A phenylalanine on the target's first helix stands out at this site, ringed by side chains from neighboring helices of the binder. The target is a Kazal-like domain-containing protein from a Marinimicrobia bacterium, possibly just one domain of it, and the binder is a three-helix minibinder of 93 residues. All structures and binding outcomes here are predicted rather than measured.

Target sequence: MLVSKIKKYQILFNNIPRTLFVSLLFFGCVDLGRDKCIDEKLIEPNSPCYKIYMPVCGCDGITYSNDCIARISGVTEWSNGECN

Starting binder: DEEEEELKELIELIKTQIDLFAEDMLEFVKKNPSKATKKQVKKLLTKAINAFLRFLLKEVKKDLSNKELQRVALVNRKYAKKVIAKQVAKVPD

The predicted pose of the binder on its target:
Amino acid sequence: MLVSKIKKYQILFNNIPRTLFVSLLFFGCVDLGRDKCIDEKLIEPNSPCYKIYMPVCGCDGITYSNDCIARISGVTEWSNGECN
Amino acid sequence: DEEEEELKELIELIKTQIDLFAEDMLEFVKKNPSKATKKQVKKLLTKAINAFLRFLLKEVKKDLSNKELQRVALVNRKYAKKVIAKQVAKVPD
């Protein structure tokens, strides 16, 4: 059940070494993904989207129900179909 | 619904982590560069928080349906955008 998994995430997230993560990112020692995949300007959660299921696989590795949902989630690139 | 409440709890856990990370980033920026403008800080926080959120989403992905994951991503990205603006406002020009 998700309840026991919530406890797992509480423990996992509390043990994230955020200070080390910040230092490595700040000095460019770690590439944490595609900087261009998510554009904050595109994030519009209140924009209406059609509800037809026409899935796309975002550059972030997340399957979105359709391209409209991907776009308002900030995703800049996707391919047709669900992720693998 | 029980699954709906559990998903809301996960969303709130991720929001808490975004808050903590953003505070750590701002403290690190204040300690290190004396030349950081609001524009430079916004760029750095945006990049860093998006990368951190991408990491968190990857960690929870296997336990969520596609529909749940897209919702968690959308809601928490909206929250991250709000947090970035709040932290940037603390930076003097």

Each step edits the parent sequence, meaning the best binder so far, so edited positions always belong to the binder.

The first step makes A51L and F52L in helix 2 and L74F in helix 3. A51 grazes target L32, F52 lies against target R18 and F21, and L74 covers target P45, I72 and S73. The modelled interface holds level, and the parent sequence stays. L51 reaches target F21 and L32, L52 only brushes target I16, and F74 keeps leucine's partners. The gain at 51 may offset the loss at 52.

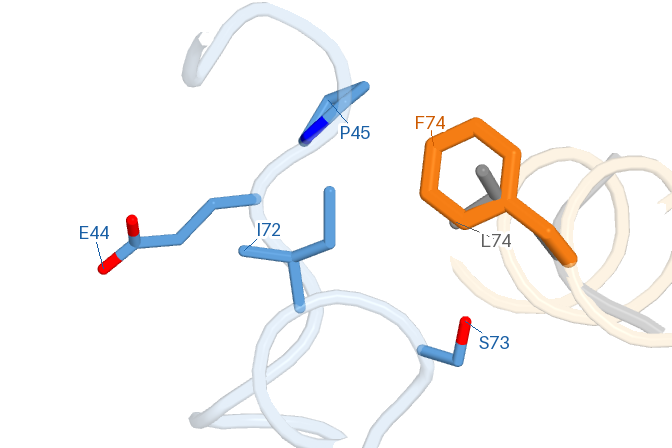
L74F beside target P45, I72 and S73, with the old side chain gray, the new one orange and target residues blue. These views use one predicted model apiece and draw its polar contacts as dashes; some don't hold up in repeat predictions, and the text doesn't count them.

Next come N66Q, R77K and K81P, all in helix 3. N66 touches target T63, and K81 hydrogen bonds to the target E40 backbone. R77 lies along target I38 and I43, salt bridges to D60 and hydrogen bonds to Y64. The set is computed to be strongly unfavorable and is dropped. No reliable bound arrangement emerges. Lysine may fail to reproduce arginine's bonding, and proline may disrupt the helix.

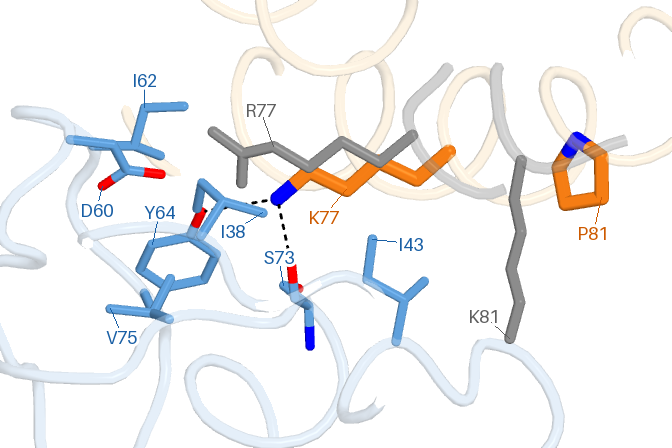
R77K and K81P with target I38, I43, D60 and Y64.

In helix 1, D24N alters a salt bridge partner of target R18, and V29T a residue just within reach of target F26. By the model, binding is about as likely as before, so neither is kept. N24 only skims target R18, T19 and V22, and T29 has no steady partner. A new hydrogen bond from binder Q17 to target R18 may compensate for the lost charge pair.

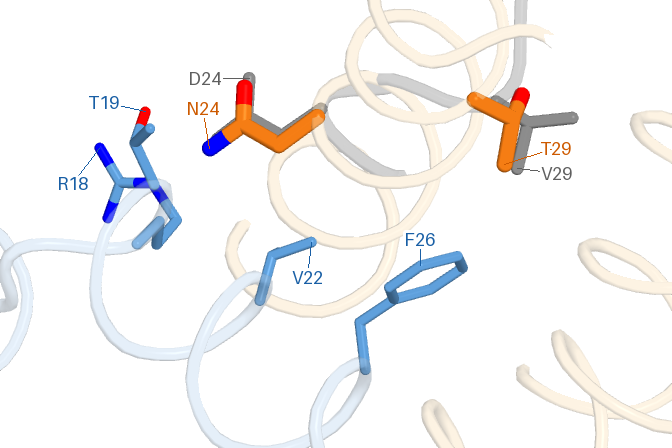
D24N and V29T with target R18, T19, V22 and F26.

L69F and Q70N follow in helix 3. L69 rests on target I62, while Q70 sits against target Y64 and I69 and hydrogen bonds to the backbone and side chain of S65. The modelled interface deteriorates sharply, and the pair is discarded. There is no trustworthy pose to inspect, but asparagine may be too short to reach target S65, or phenylalanine too bulky beside the strand.

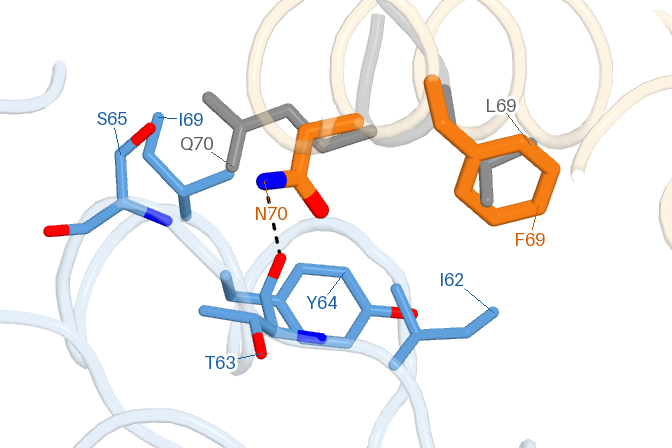
Q70N and L69F near target I62, Y64, S65 and I69.

Step five pairs D24E, at the salt bridge to target R18, with L44E, at a helix 2 contact with target F26. The result is computed to be neutral, leaving the parent sequence in place. E24 keeps the bridge and hydrogen bonds to the target T19 backbone, while E44 makes no lasting contact. Either leucine contributes little or the edits cancel.

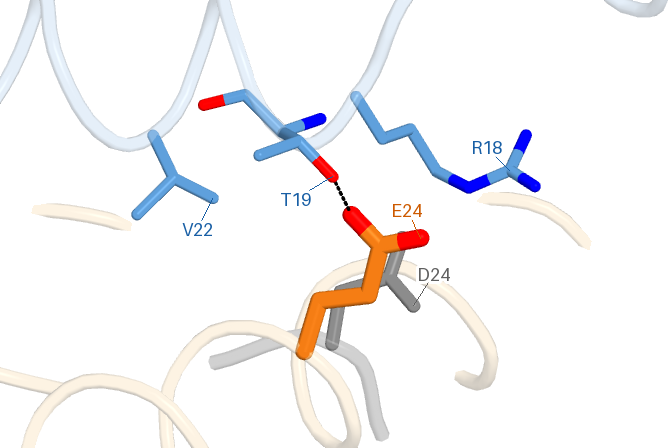
D24E beside target R18, T19 and V22.

D24E then appears with M25T, whose helix 1 methionine touches target V22. The model finds this design about as likely to bind, and it is set aside. E24 again pairs with target R18 and T25 still meets target V22, suggesting that a short side chain suffices at 25.

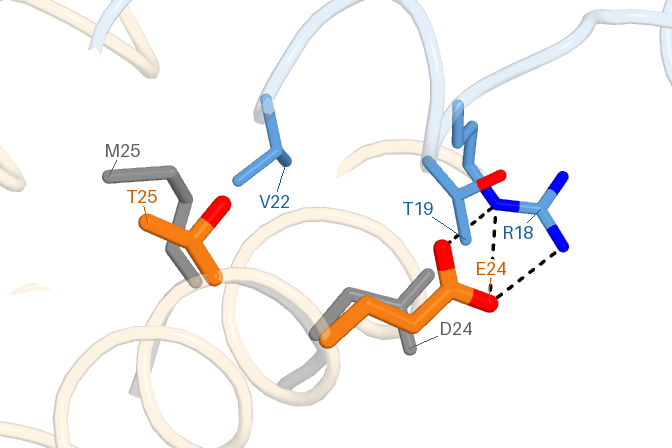
D24E and M25T with target R18, T19 and V22.

Step seven combines L56M and E59T in helix 2 with K78A in helix 3. The old residues touch target F13, L12 and P45, respectively. The modelled interface improves, and all three edits enter the parent sequence. M56 and A78 keep their partners, T59 shifts onto target Y9 and F13, and binder F55 also reaches target F13. Replacing a carboxylate with small, methyl-bearing threonine plausibly suits this aromatic patch, though no edit is tested alone.

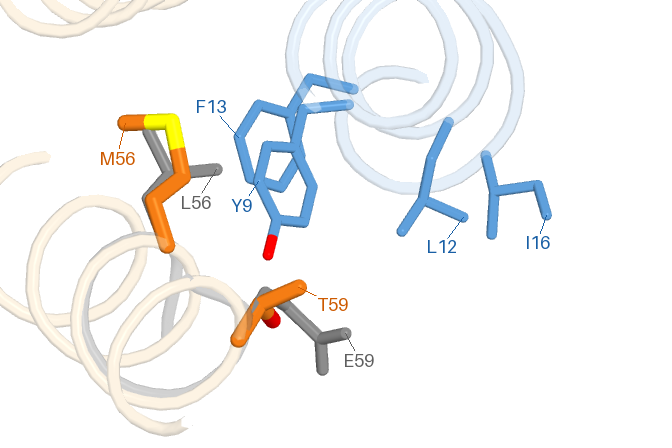
E59T and L56M with target Y9, L12, F13 and I16.

L20V shortens a helix 1 residue lying against target R18, and A73V enlarges a helix 3 residue grazing target I62 and Y64. The modelled interface is essentially unchanged, so both are left behind. V20 loses steady contact and V73 remains marginal, which suggests neither contact carries much weight.

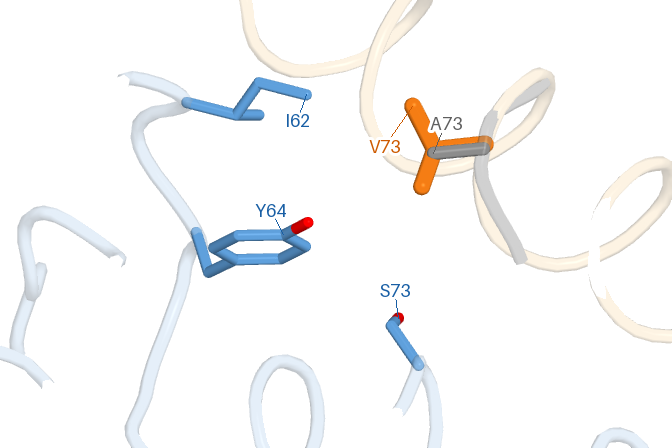
A73V near target I62, Y64 and S73.

In helix 2, L44M and N50K replace a faint contact with target L25 and a hydrogen bond to target E40. Computed binding shows no real change, and the parent sequence stands. M44 has no steady partner, whereas K50 salt bridges to target E40 and hydrogen bonds to the backbone at target D35 and I38. These additions bring no evident gain, perhaps because polar groups must give up water to pair.

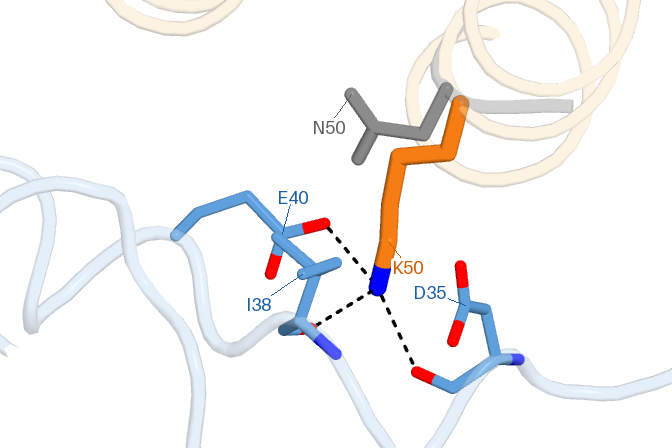
N50K with target D35, I38 and E40.

Step ten makes E6A in helix 1, against target L2 and V3, and K81R in helix 3, where lysine touches target E40 and bonds to its backbone. This design is more likely to bind, by the model, and becomes the parent sequence. A6 keeps the same partners, and nearby binder E3 gains hydrogen bonds to their backbone. R81 engages the backbone at both target E40 and I43, as its broad guanidinium group allows. Either end of the binder could supply the benefit.

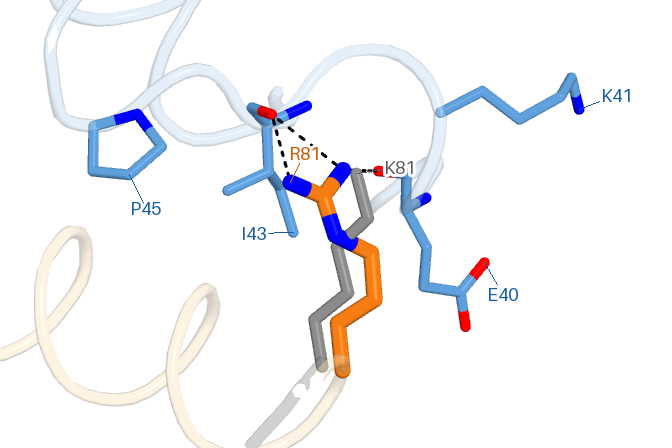
K81R beside target E40, K41, I43 and P45.

K61Q, K62Y and D63K change the end of helix 2. K61 bonds to the target G61 backbone, K62 brushes target Y9, and D63 salt bridges to target K5 and hydrogen bonds to target Y9. The trio is computed to be unfavorable and is not retained. Q61 and Y62 find no steady partners, and K63 merely leans on target Y9. Lost polar bonds and a positive charge near target K5 are plausible causes.

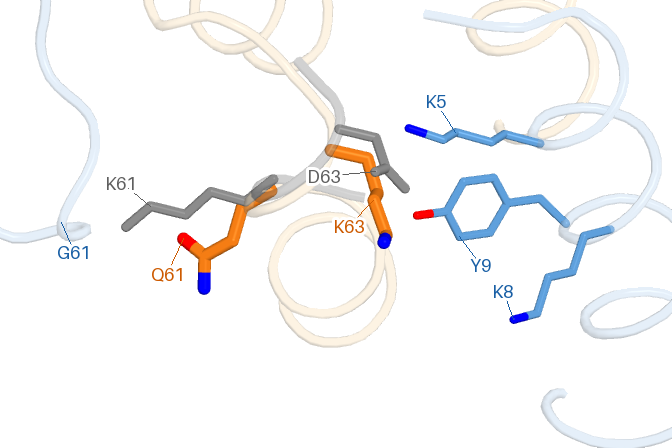
D63K and K61Q with target K5, K8, Y9 and G61.

A48I enlarges a helix 2 residue lightly touching target L25 and L32, while A78K restores lysine where alanine meets target P45. By the model, binding becomes less likely, so both alanines stay. I48 contacts target L25 and K78 still meets target P45, but binder F28 loses target V22 and F27. Extra bulk may shift the fit, consistent with the earlier gain that included K78A.

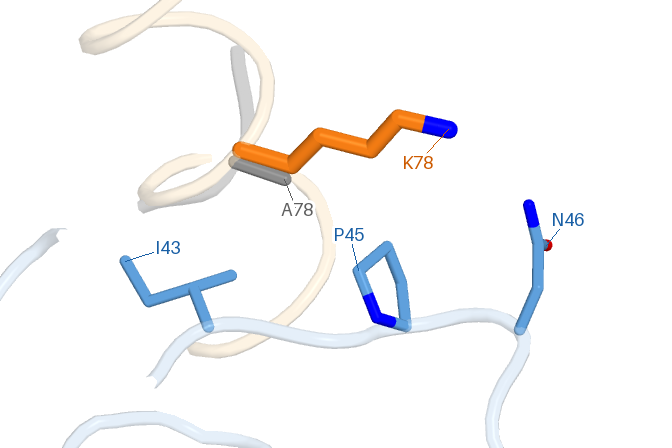
A78K near target I43, P45 and N46.

Step thirteen brings E3K and L74W. Near the binder's N terminus, E3 touches target M1 and V3 and bonds to the L2 and V3 backbone; L74 still covers target P45, I72 and S73. The pair is computed to be highly unfavorable and is rejected. K3 only grazes target V3, W74 misses target I72, and binder R77 and R81 lose backbone bonds to target S73 and E40. Since phenylalanine seems tolerated at 74, tryptophan may exceed the available room, although the charge reversal could also matter.

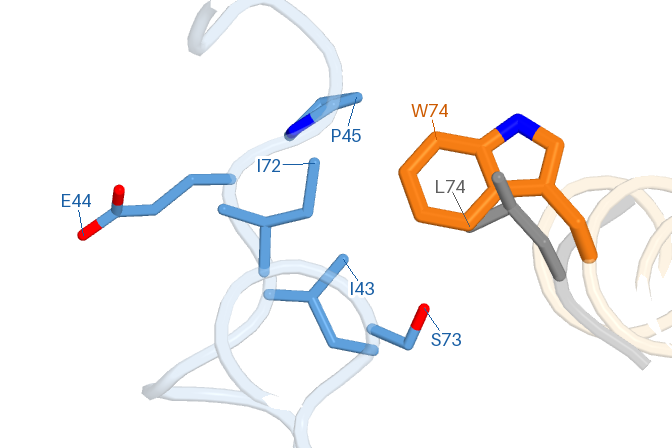
L74W with target I43, P45, I72 and S73.

Back in helix 1, F21L accompanies M25T. Binder F21 contacts the target's own F21, V22 and L25, and binder M25 contacts target V22 and F26. The modelled interface improves, and both edits carry forward. L21 meets target R18 and F21, T25 keeps target V22, and binder N32, L44 and F55 pick up target F26, L25 and F13, respectively. Smaller side chains may let the helices settle better. M25T was earlier part of a neutral pair, which hints at F21L, but the background differs.

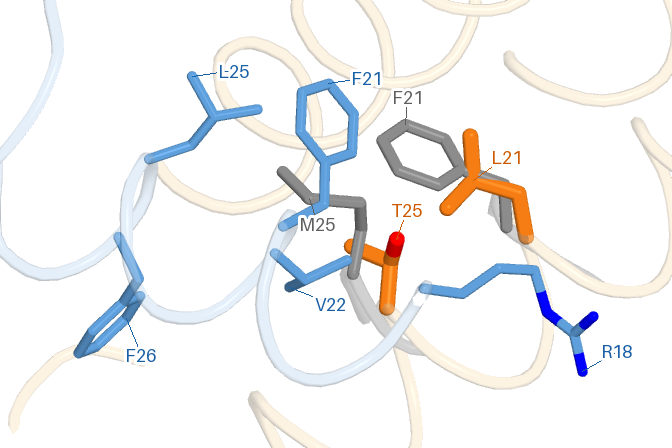
F21L and M25T with target R18, F21, V22, L25 and F26.

L21K and R81D then alter the leucine against target R18 and F21 and the arginine bonded to target E40 and I43. The model rates this design less likely to bind, and the parent sequence is unchanged. K21 touches target I16 and F21, while D81 loses the backbone bonds and hardly reaches target E40. Aspartate cannot donate those bonds and may repel the glutamate; lysine in a greasy patch may add a penalty.

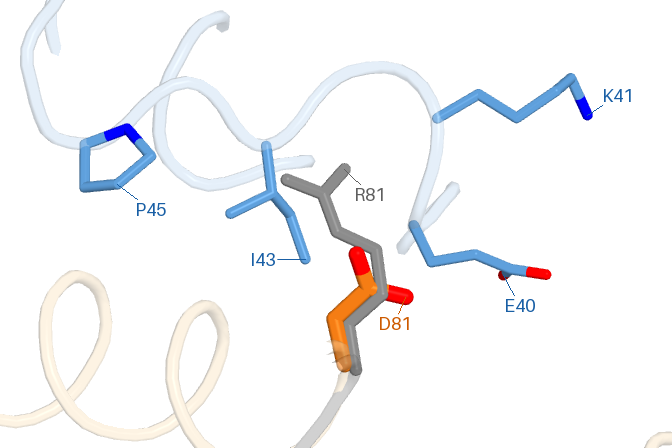
R81D beside target E40, K41, I43 and P45.

F28W changes a helix 1 ring spanning target V22, S23, F26 and F27, and N32V a loop residue on target F26. The modelled interface neither improves nor deteriorates appreciably, so neither edit is adopted. Both new residues keep the old partners, suggesting that this patch has room for a larger ring without rewarding it.

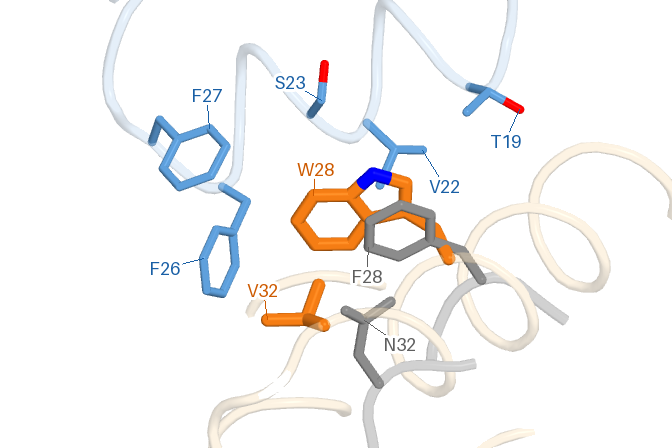
F28W and N32V with target V22, S23, F26 and F27.

Another step joins R54Y and M56I in helix 2 with L74N. R54 salt bridges to target D35, M56 touches target F13, and L74 occupies the patch at target P45, I72 and S73. Binding is far less likely, by the model, and the set is dropped. Y54 moves to target R34, I56 keeps target F13, and N74 hydrogen bonds to target S73 but gives up the nonpolar contacts. Losing that cover, the salt bridge or both could explain the decline.

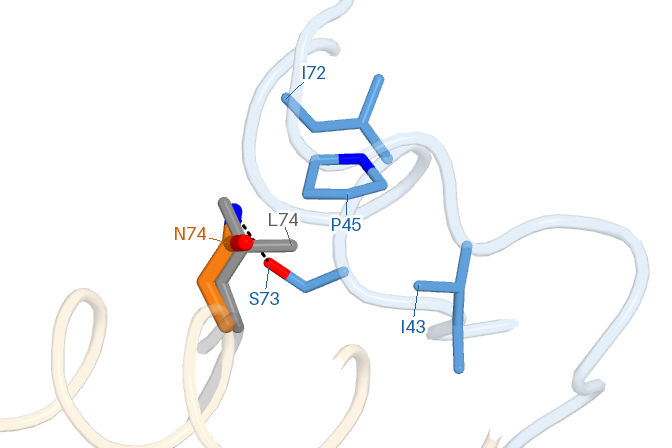
L74N near target I43, P45, I72 and S73.

V60W in helix 2 comes with R77L in helix 3. V60 lies against target Y9 and F13, while R77 touches target I38 and bonds to D60, Y64 and the S73 backbone. The modelled interface deteriorates severely, and the parent sequence is retained. No dependable complex is predicted. Leucine cannot make arginine's polar bonds, which fits the earlier loss involving R77K, but tryptophan may also crowd the target's aromatic rings.

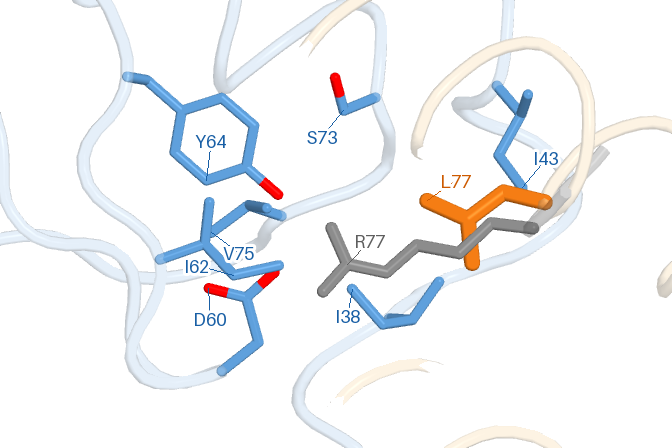
R77L with target I38, D60, Y64 and S73.

The best design overall carries E6A, F21L, M25T, L56M, E59T, K78A and K81R. By the model, it is far more likely to bind than the starting binder, and its interface is predicted with confidence.

Final binder: DEEEEALKELIELIKTQIDLLAEDTLEFVKKNPSKATKKQVKKLLTKAINAFLRFMLKTVKKDLSNKELQRVALVNRAYARKVIAKQVAKVPD

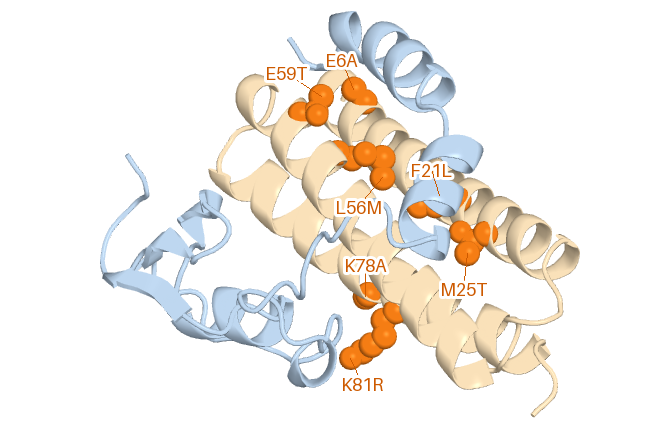
The final complex, with the target pale blue, the binder pale orange and side chains that differ from the start as orange spheres.

The predictions favor a binder that combines precise polar contacts on helix 3 with moderately sized, largely nonpolar contacts on helices 1 and 2. Because the edits come in groups, each positional preference is an inference. On helix 3, the favored residues are arginine at 77 for target D60 and Y64, glutamine at 70 for target S65, and arginine at 81 for the backbone at target E40 and I43. Leucine suits 69 and 74, with phenylalanine apparently tolerated at 74, and alanine suits 78.

On the other helices, the predictions favor M56, T59 and V60 around target Y9 and F13, plus L21, T25 and an aromatic residue at 28 along the target helix from R18 to F27. Binder R54 and D63 supply complementary charges for target D35 and K5, while binder positions 20, 24, 32, 44 and 50 look more forgiving. The changes to avoid, by the model, are replacing R77, shortening Q70, putting tryptophan at 60 or 74, making 74 polar, charging 21, reversing the charge at 3 or 63, and placing aspartate or proline at 81.